A binder at this site has to reconcile two kinds of chemistry. The target, a bacterial polymerase beta nucleotidyltransferase domain-containing protein, presents a helix studded with arginines beside a strand with oily side chains and exposed backbone. Charged and polar groups need partners if they are buried, while the oily ones need a close fit.

Target sequence: MTLLQRLDRERVERREALRLEVRQQLRDVLRRLNPASEVVIFGSVAEPFHFTETSDIDLALAAEPAGLSIYQLTGLLAEEMGRPVDVILLSECRFRDRILEEGELWTLPR

The starting binder is a nanobody, numbered sequentially along its chain like the target: QVQLVESGGGLVQVGGSLRLSCVVSGSDFESSVMGWYRQAPGKRREMVADIDAYGFAVYAGSVKGRFTISRDNAKKTSYLQMNNVKPEDTGVYYCRLNDGYLYWGQGTQVTVSS

The predicted pose of the binder on its target:
């Protein structure tokens, strides 16, 4: 394996490690805020090896979150995560079926 | 020395069930995030499910309601229960451990026959 091949593999693996680190941070924040029993995560955060330092977090809810507005939840998530977070309602989204098929279902523990 | 050993793959009929296992050694399994990924020929490797140390499970939309990820910390083992399998579930399934470093298993083939 050449030096260039080794450096490229290390870059790809570091990118994946970042994605997994961000996902665990998101788990911890969602567990604390408990905005819904289930959330859908989509976009690059849900795509192995494609999440970068500049990536946003895309999250969808079936209904308004418990105890706060969508705008309040979005602001809290962005602050906690240290990066932009987009939160949408599936009931208001034309691409609902695509998001549900291509995204990930995150089920908050009891 | 971290090792991941997958087992349970094979041939399964459409609508059938299969249980994959991943035994981990040489790691602090109890604090890890365990995952299952899959890759079909000519396609990108995709996440199927993962589960953190607290039991927070995540599933790809394509497998929700059919697959269940679980872990047994005493046995240092992660499981993927695959129910109601479909032809599109065919591929190589990889176990992944994240204990601060990422480790991948060698993969186990699952083939769904009609």
């Amino acid at each position: 394996m050449t030096l260039l091949q080794r450096l490229d593999r290390e870059r790809v693996e570091r990118r994946e490690a970042l994605r997994l680190e961000v996902r665990q941070q998101l788990r911890d924040v969602l567990r604390r805020l408990n905005p819904a029993s289930e959330v859908v995560i989509f976009g690059s955060v849900a795509e192995p090896f494609h999440f970068t330092e500049t990536s946003d977090i895309d999250l969808a809810l079936a209904a308004e979150p418990a105890g706060l507005s969508i705008y309040q939840l979005t602001g809290l998530l962005a602050e906690e995560m240290g990066r932009p977070v987009d939160v949408i309602l599936l009931s208001e989204c034309r691409f609902r079926d695509r998001i549900l098929e291509e995204g990930e279902l995150w089920t908050l523990p009891r | 020395q971290v090792q991941l050993v997958e087992s349970g793959g094979g041939l399964v009929q459409v609508g059938g069930s299969l249980r994959l296992s991943c035994v981990v050694s040489g790691s602090d399994f109890e604090s890890s995030v365990m995952g299952w990924y899959r890759q079909a020929p000519g396609k990108r490797r995709e996440m199927v499910a993962d589960i953190d140390a607290y039991g927070f499970a995540v599933y790809a939309g394509s497998v929700k309601g059919r697959f269940t990820i679980s872990r047994d910390n005493a046995k240092k083992t992660s499981y993927l229960q695959m129910n109601n399998v479909k032809p599109e579930d065919t591929g190589v399934y990889y176990c992944r451990l994240n204990d601060g470093y990422l480790y991948w298993g060698q993969g186990t083939q699952v083939t769904v026959s009609s």

All structures here are computed, and every change in binding is a model's prediction, not a measurement.

At the start, the binder's CDR2 reaches both surfaces. Its D50 and D52 face the target's helical arginines R23, R27 and R31, while its residues 56 to 59 run along the target strand from E104 to T107. Each round mutates the incumbent, the best design so far.

Round 1 makes F56E and V58E in CDR2, and the predicted effect is strongly negative. Binder F56 lay against target R27 and W106 through P109, and V58 against target E104 and W106. The variant has no reliable placement. Plausibly the glutamates give up nonpolar burial, and one brings like charge toward E104.

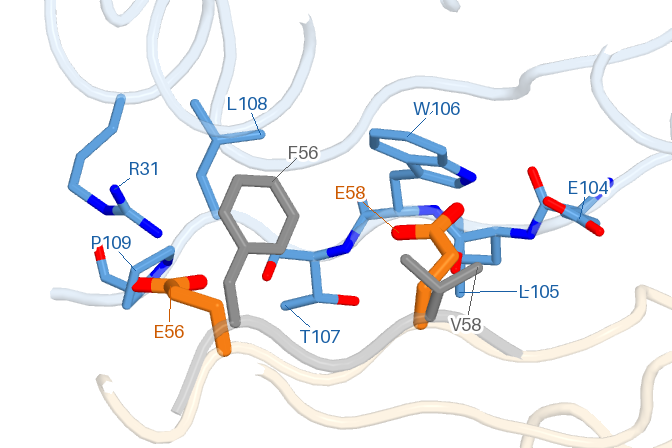
F56E and V58E are overlaid on the incumbent's pose near target R31 and E104 to P109, with old side chains gray, new ones orange and target residues blue. Here and below, any dashes link polar atoms that lie close in one sampled model; only those that persist from model to model count as bonds in the text.

Round 2 pairs D50E with V58Y, which the calculation heavily disfavors. D50 formed salt bridges with target R23 and R27. Glutamate keeps the charge but reaches farther, and tyrosine is much bulkier than the valine beside target W106. Either could spoil the fit, and no dependable complex emerges to tell us which.

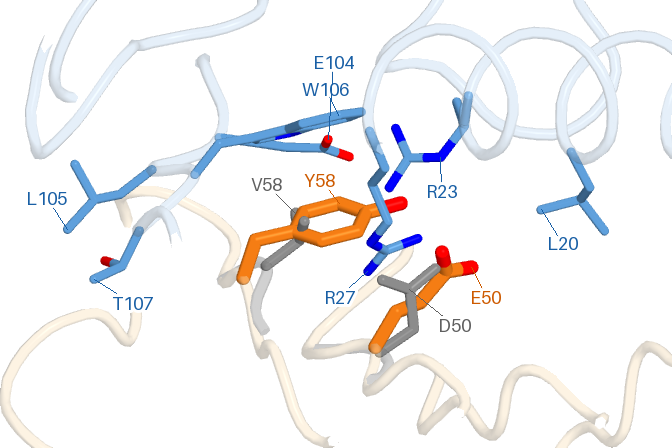
D50E and V58Y are set on the incumbent's pose near target R23, R27, E104 and W106.

With D52E, F56Q and V58W in round 3, the nanobody is far less likely to bind, by the model, which cannot place it with confidence. D52 bridged target R27 and R31. That acid grows longer, the ring at 56 becomes a polar amide, and an indole must fit where valine sat, so there are several suspects.

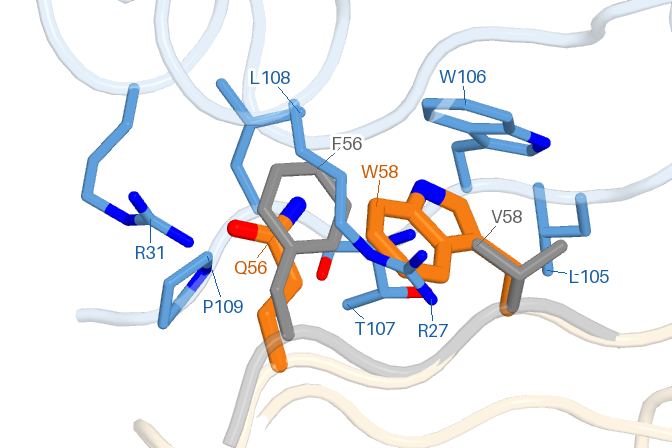
F56Q and V58W are shown on the incumbent's pose with target R27, R31 and L105 to P109.

Round 4 introduces A57I in CDR2, which is predicted to strengthen binding and becomes the incumbent. Position 57 keeps its backbone hydrogen bond with target T107. Binder F56 now also reaches target L30, while framework Y37 and R44 lose contacts with target R19, P48 and H50. Beta-branched isoleucine suits an extended backbone and may steady this stretch, though it adds no contact itself.

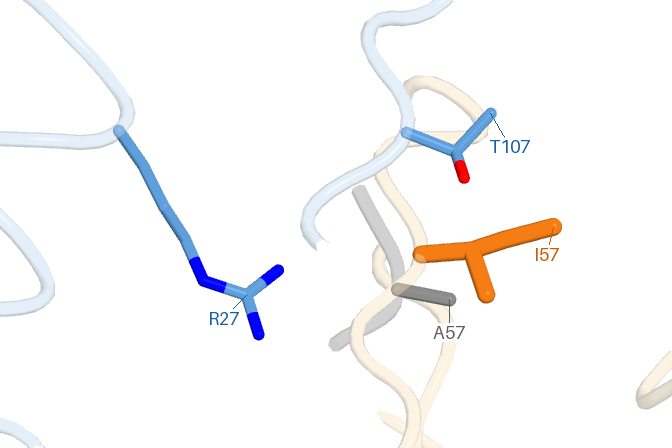
A57I is shown with target R27 and T107.

Round 5 combines Y54R, G55P and V58H, all in CDR2, and the predicted effect is sharply negative. Y54 rested on target R31, and G55 only grazed target T107 and P109. With no credible pose, I can only suggest that arginine repels R31, proline restricts the turn, or histidine is too polar beside target W106.

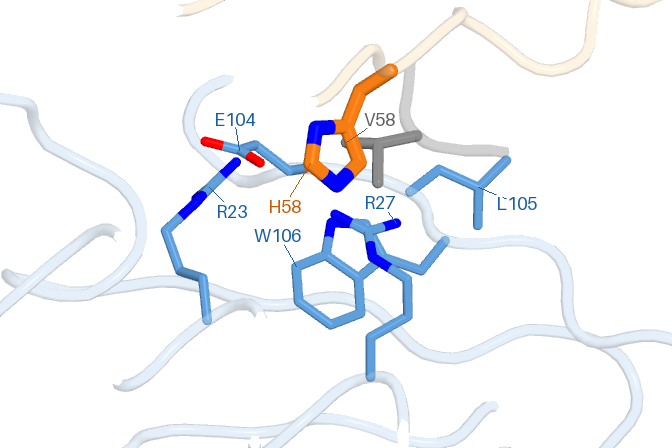
V58H is shown with target R23, R27 and E104 to W106.

In round 6, G55R, F56A and V58F are predicted to be highly deleterious. The binding geometry becomes uncertain. Alanine removes the ring that spanned the target's helix and strand, and a phenylalanine two residues along evidently does not rescue this combination. The added positive charge may also be unwelcome near the target's arginines.

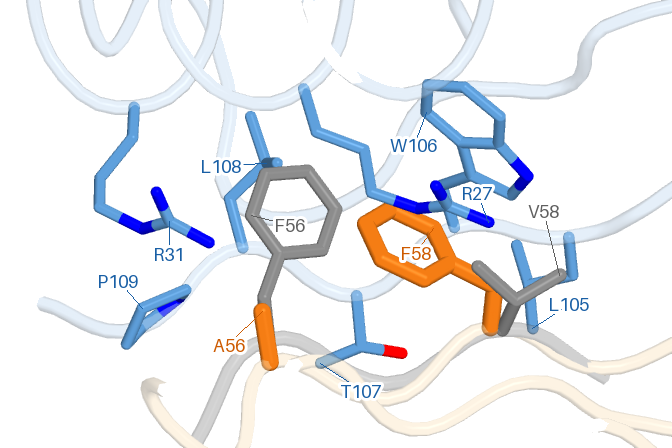
F56A and V58F are shown with target R27, R31 and L105 to P109.

Round 7 tries G55I, V58M and Y59K, and the calculation strongly disfavors them. I55 takes up contacts with target R27 and L108, while binder F56 loses R27 and D52 loses its bridge to target R31. The backbone bond to target L105 passes from residue 59 to 58, and the one to T107 is now made by 56. The strand pairing appears to have slipped by a residue, leaving K59 hardly engaged.

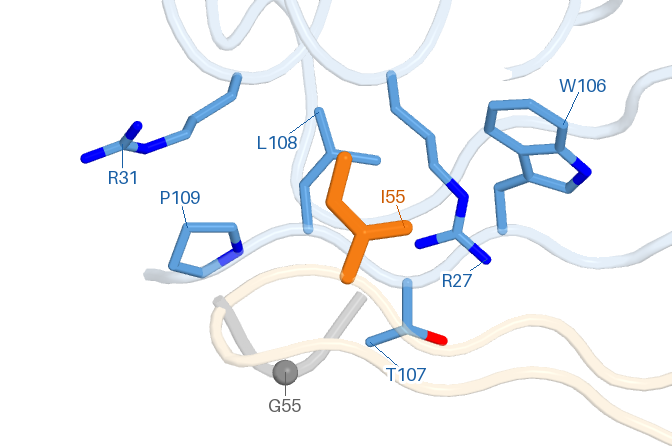
G55I is shown near target R27, R31 and W106 to P109, with the old binder overlaid on the new pose.

Round 8 changes one residue, D52W, and is predicted to weaken binding greatly. The aspartate paired with target R27 and R31, whereas the tryptophan variant finds no convincing pose. Here the position is isolated, although lost charge and added bulk remain equally reasonable explanations.

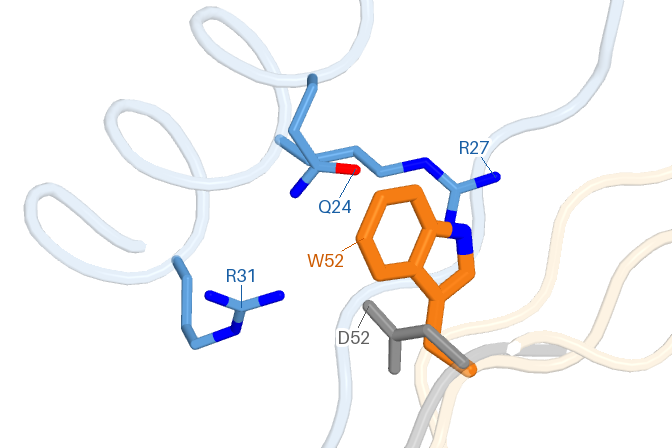
D52W is placed on the incumbent's pose beside target Q24, R27 and R31.

For D50G with Y54Q in round 9, the predicted effect is again strongly negative, with no trustworthy arrangement of the chains. Glycine removes the salt bridge to target R27 and may loosen the backbone. Glutamine takes away the flat ring that lay against target R31, a natural partner for an arginine.

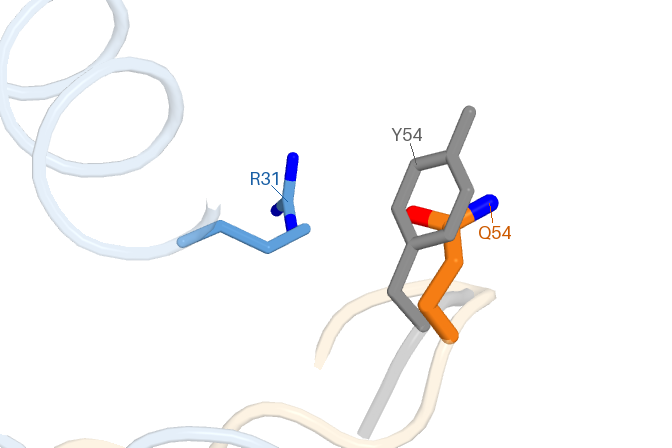
Y54Q is placed on the incumbent's pose beside target R31.

Round 10 brings F29P in CDR1 and Y59W in CDR2. The variant is more likely to bind, by the model, and both mutations are carried forward. Position 29 has no persistent target contact before or after. W59 keeps the backbone bond to target L105 and also leans on that leucine, perhaps through its broader ring. Binder Y54 gains contact with target P109, while D52 loses its bridge to target R27.

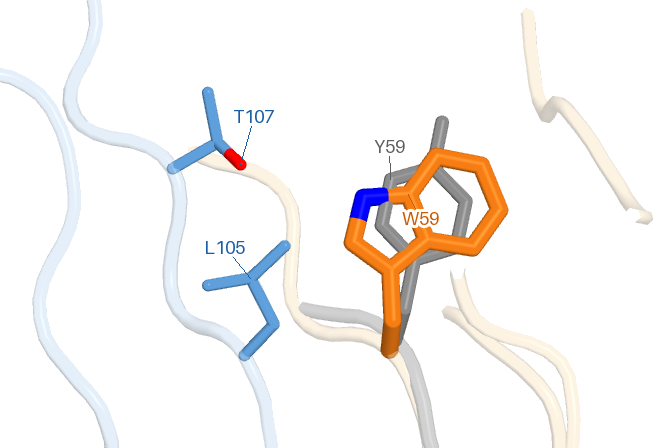
Y59W is shown with target L105 and T107.

Round 11 makes Y54R and I57V, a pair predicted to weaken binding substantially. V57 retains the backbone bond to target T107. R54 still touches target R31 but puts like charge beside it and no longer contacts target P109. Repulsion is the more obvious explanation, though the smaller valine may contribute.

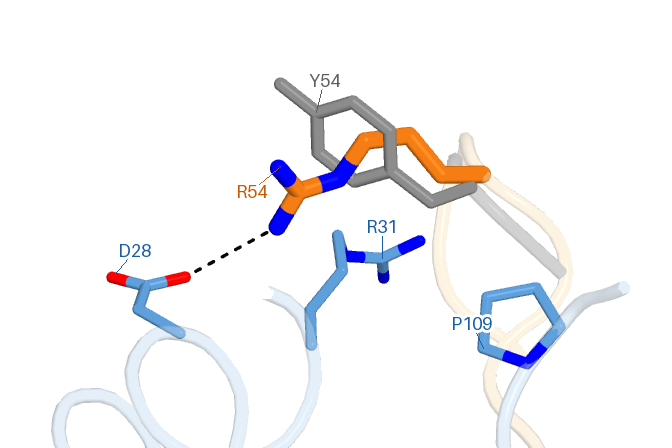
Y54R is shown with target D28, R31 and P109.

Round 12 restores tyrosine with W59Y, and the predicted effect is negative. The backbone bond to target L105 survives, but the side-chain contact with it disappears, as does binder Y54's contact with target P109. Since P29 is still present, this supports tryptophan as a contributor to the gain in round 10.

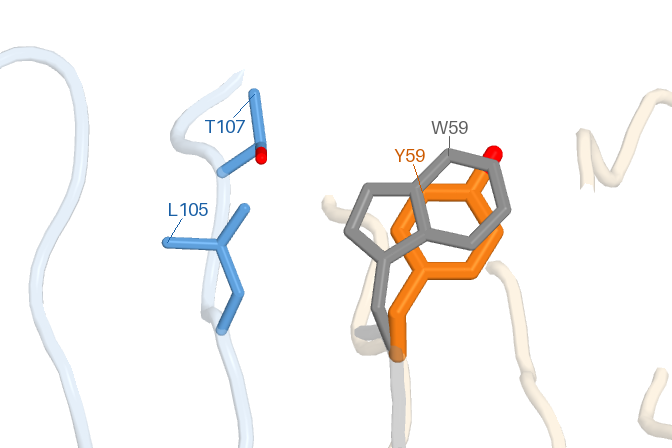
W59Y is shown with target L105 and T107.

In round 13, D52E, G55R and F56Y are heavily disfavored by the calculation, which settles on no firm pose. D52 only brushes target R27 and R31 in this incumbent, so a lost salt bridge is a poor explanation. Tyrosine might push a hydroxyl toward target L30 and L108, and R55 adds bulk and charge to the turn.

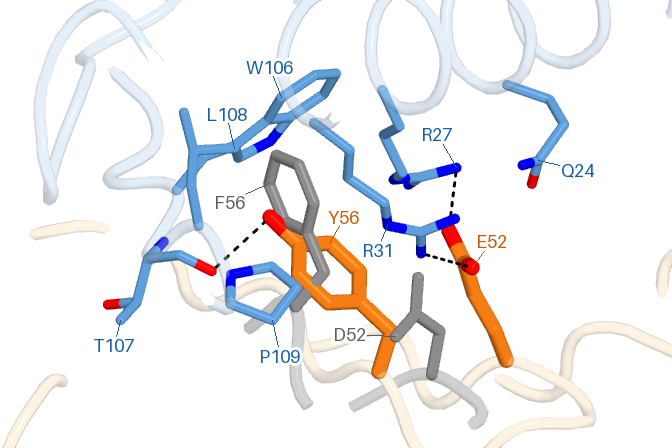
D52E and F56Y are shown with target Q24, R27, R31 and W106 to P109.

Round 14 combines D50A, Y54E and I57W, and is predicted to be very deleterious. The nanobody docks differently. A50 meets target P48 in place of the R27 salt bridge, E54 has no lasting contact, and W57 skims target F49 instead of pairing with T107. An acid at 54 might seem a match for target R31, but that pairing does not form in this combination.

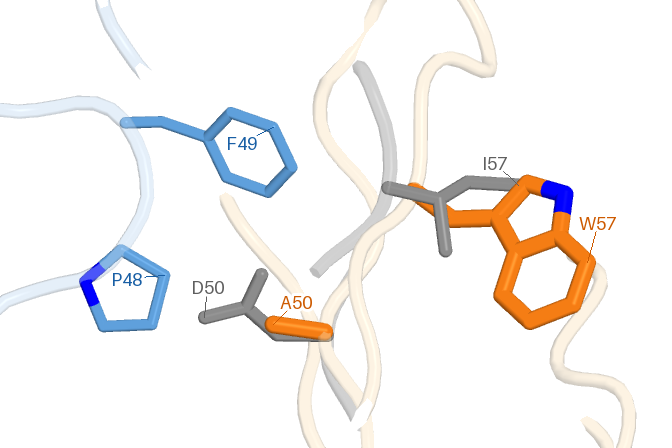
D50A and I57W are shown near target P48 and F49, with the old binder overlaid on the new pose.

Round 15 tests I57M, which is predicted to be neutral, so isoleucine stays. Methionine keeps the backbone bond to target T107 and adds side-chain contact with it, to no clear benefit. Because methionine is unbranched, moderate hydrophobic bulk may explain the advantage over alanine better than branching does.

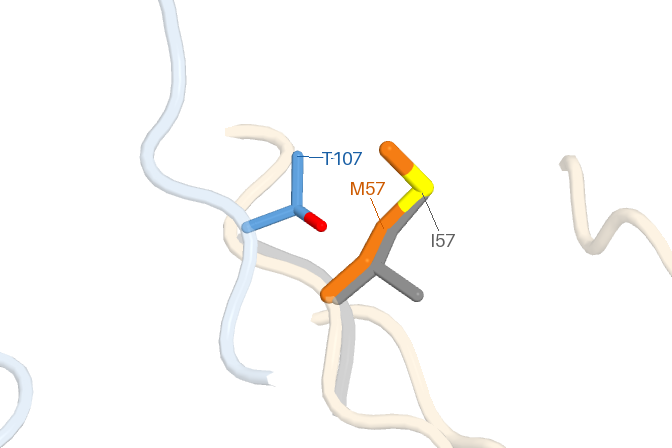
I57M is shown with target T107.

With D52E and Y54S in round 16, binding is far less likely, by the model, and the pose is unresolved. Serine is too short to replace the tyrosine's contact with target R31 and P109. The longer acid may also fit poorly where D52 made only glancing contact, but the two effects cannot be separated.

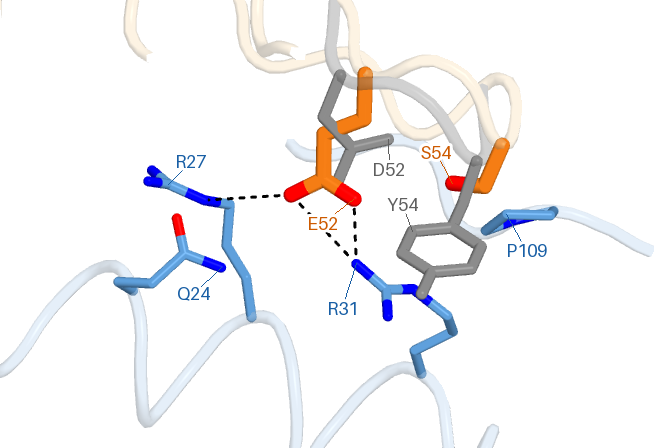
D52E and Y54S are shown with target Q24, R27, R31 and P109.

Round 17 makes G55E and W59M in CDR2 and L102T in CDR3. The set is predicted to be beneficial and becomes the incumbent. E55, like glycine, only skirts target T107 and P109, and position 102 makes no sustained contact either way. M59 keeps the backbone bond to target L105 without tryptophan's side-chain contact, so that contact is dispensable here. Framework S62 gains a backbone bond with target E101, which may help by extending the pairing, but no single mutation can take the credit.

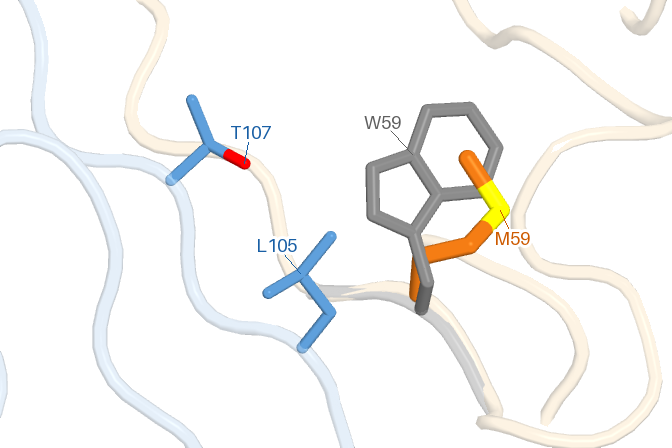
W59M is shown with target L105 and T107.

Round 18 introduces D52Y and Y54F, with a large negative predicted effect. The pose shifts. Y52 hydrogen-bonds to target R23 where aspartate bridged R31, and F54 loses target R31 and P109. Binder D50 switches from target R27 to R23, and F56 lets go of target L30 and T107. New framework contacts, Y37 with target P48 and K64 with target E38, apparently do not compensate.

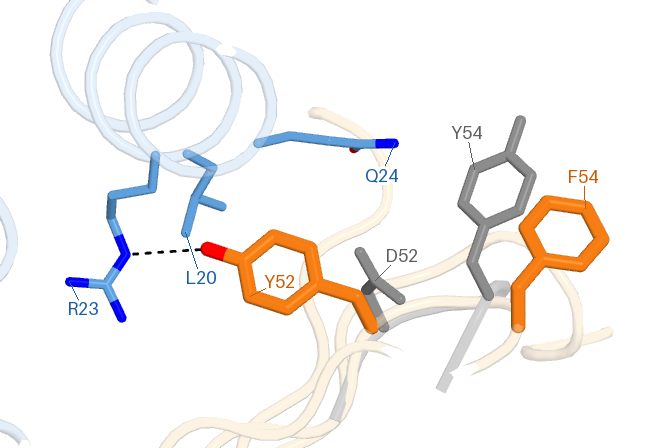
D52Y and Y54F are shown near target L20, R23 and Q24, with the old binder overlaid on the new pose.

The best design is therefore that of round 17, carrying F29P, G55E, A57I, Y59M and L102T. Its interface is modelled with confidence, and it is predicted to bind far better than the start.

Final sequence: QVQLVESGGGLVQVGGSLRLSCVVSGSDPESSVMGWYRQAPGKRREMVADIDAYEFIVMAGSVKGRFTISRDNAKKTSYLQMNNVKPEDTGVYYCRLNDGYTYWGQGTQVTVSS

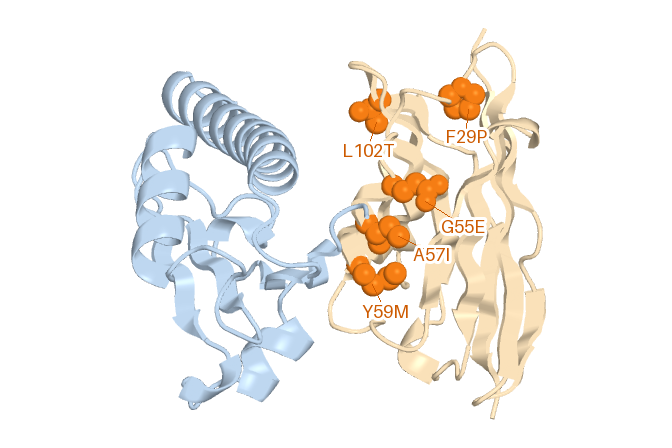
The final complex has the target in pale blue, the binder in pale orange and side chains that differ from the start as orange spheres.

On the helix, the predictions favor short acids at binder positions 50 and 52 facing target R27 and R31, with tyrosine at 54 lying across target R31 and P109. Binder F56 is the hydrophobic center, joining target R27, L30 and R31 to W106 through P109, and a compact V58 fits against target E104 and W106. Every variant altering one of these five fares much worse in the calculation, though only position 52 is tested alone.

Along the strand, the predictions favor keeping the backbone in register, with binder 57, 59, 61 and 62 bonded to target T107, L105, G103 and E101. Framework M47 and K64 flank this pairing, against target E104 and L105. Isoleucine or methionine suits 57. Tryptophan is favored over tyrosine at 59, methionine works there in the final combination, and 55 tolerates glutamate. The changes to avoid, by the model, are bulk in place of the acid at 52 and, less certainly, positive charge near the target's arginines, replacement of F56, and large or polar side chains at 58.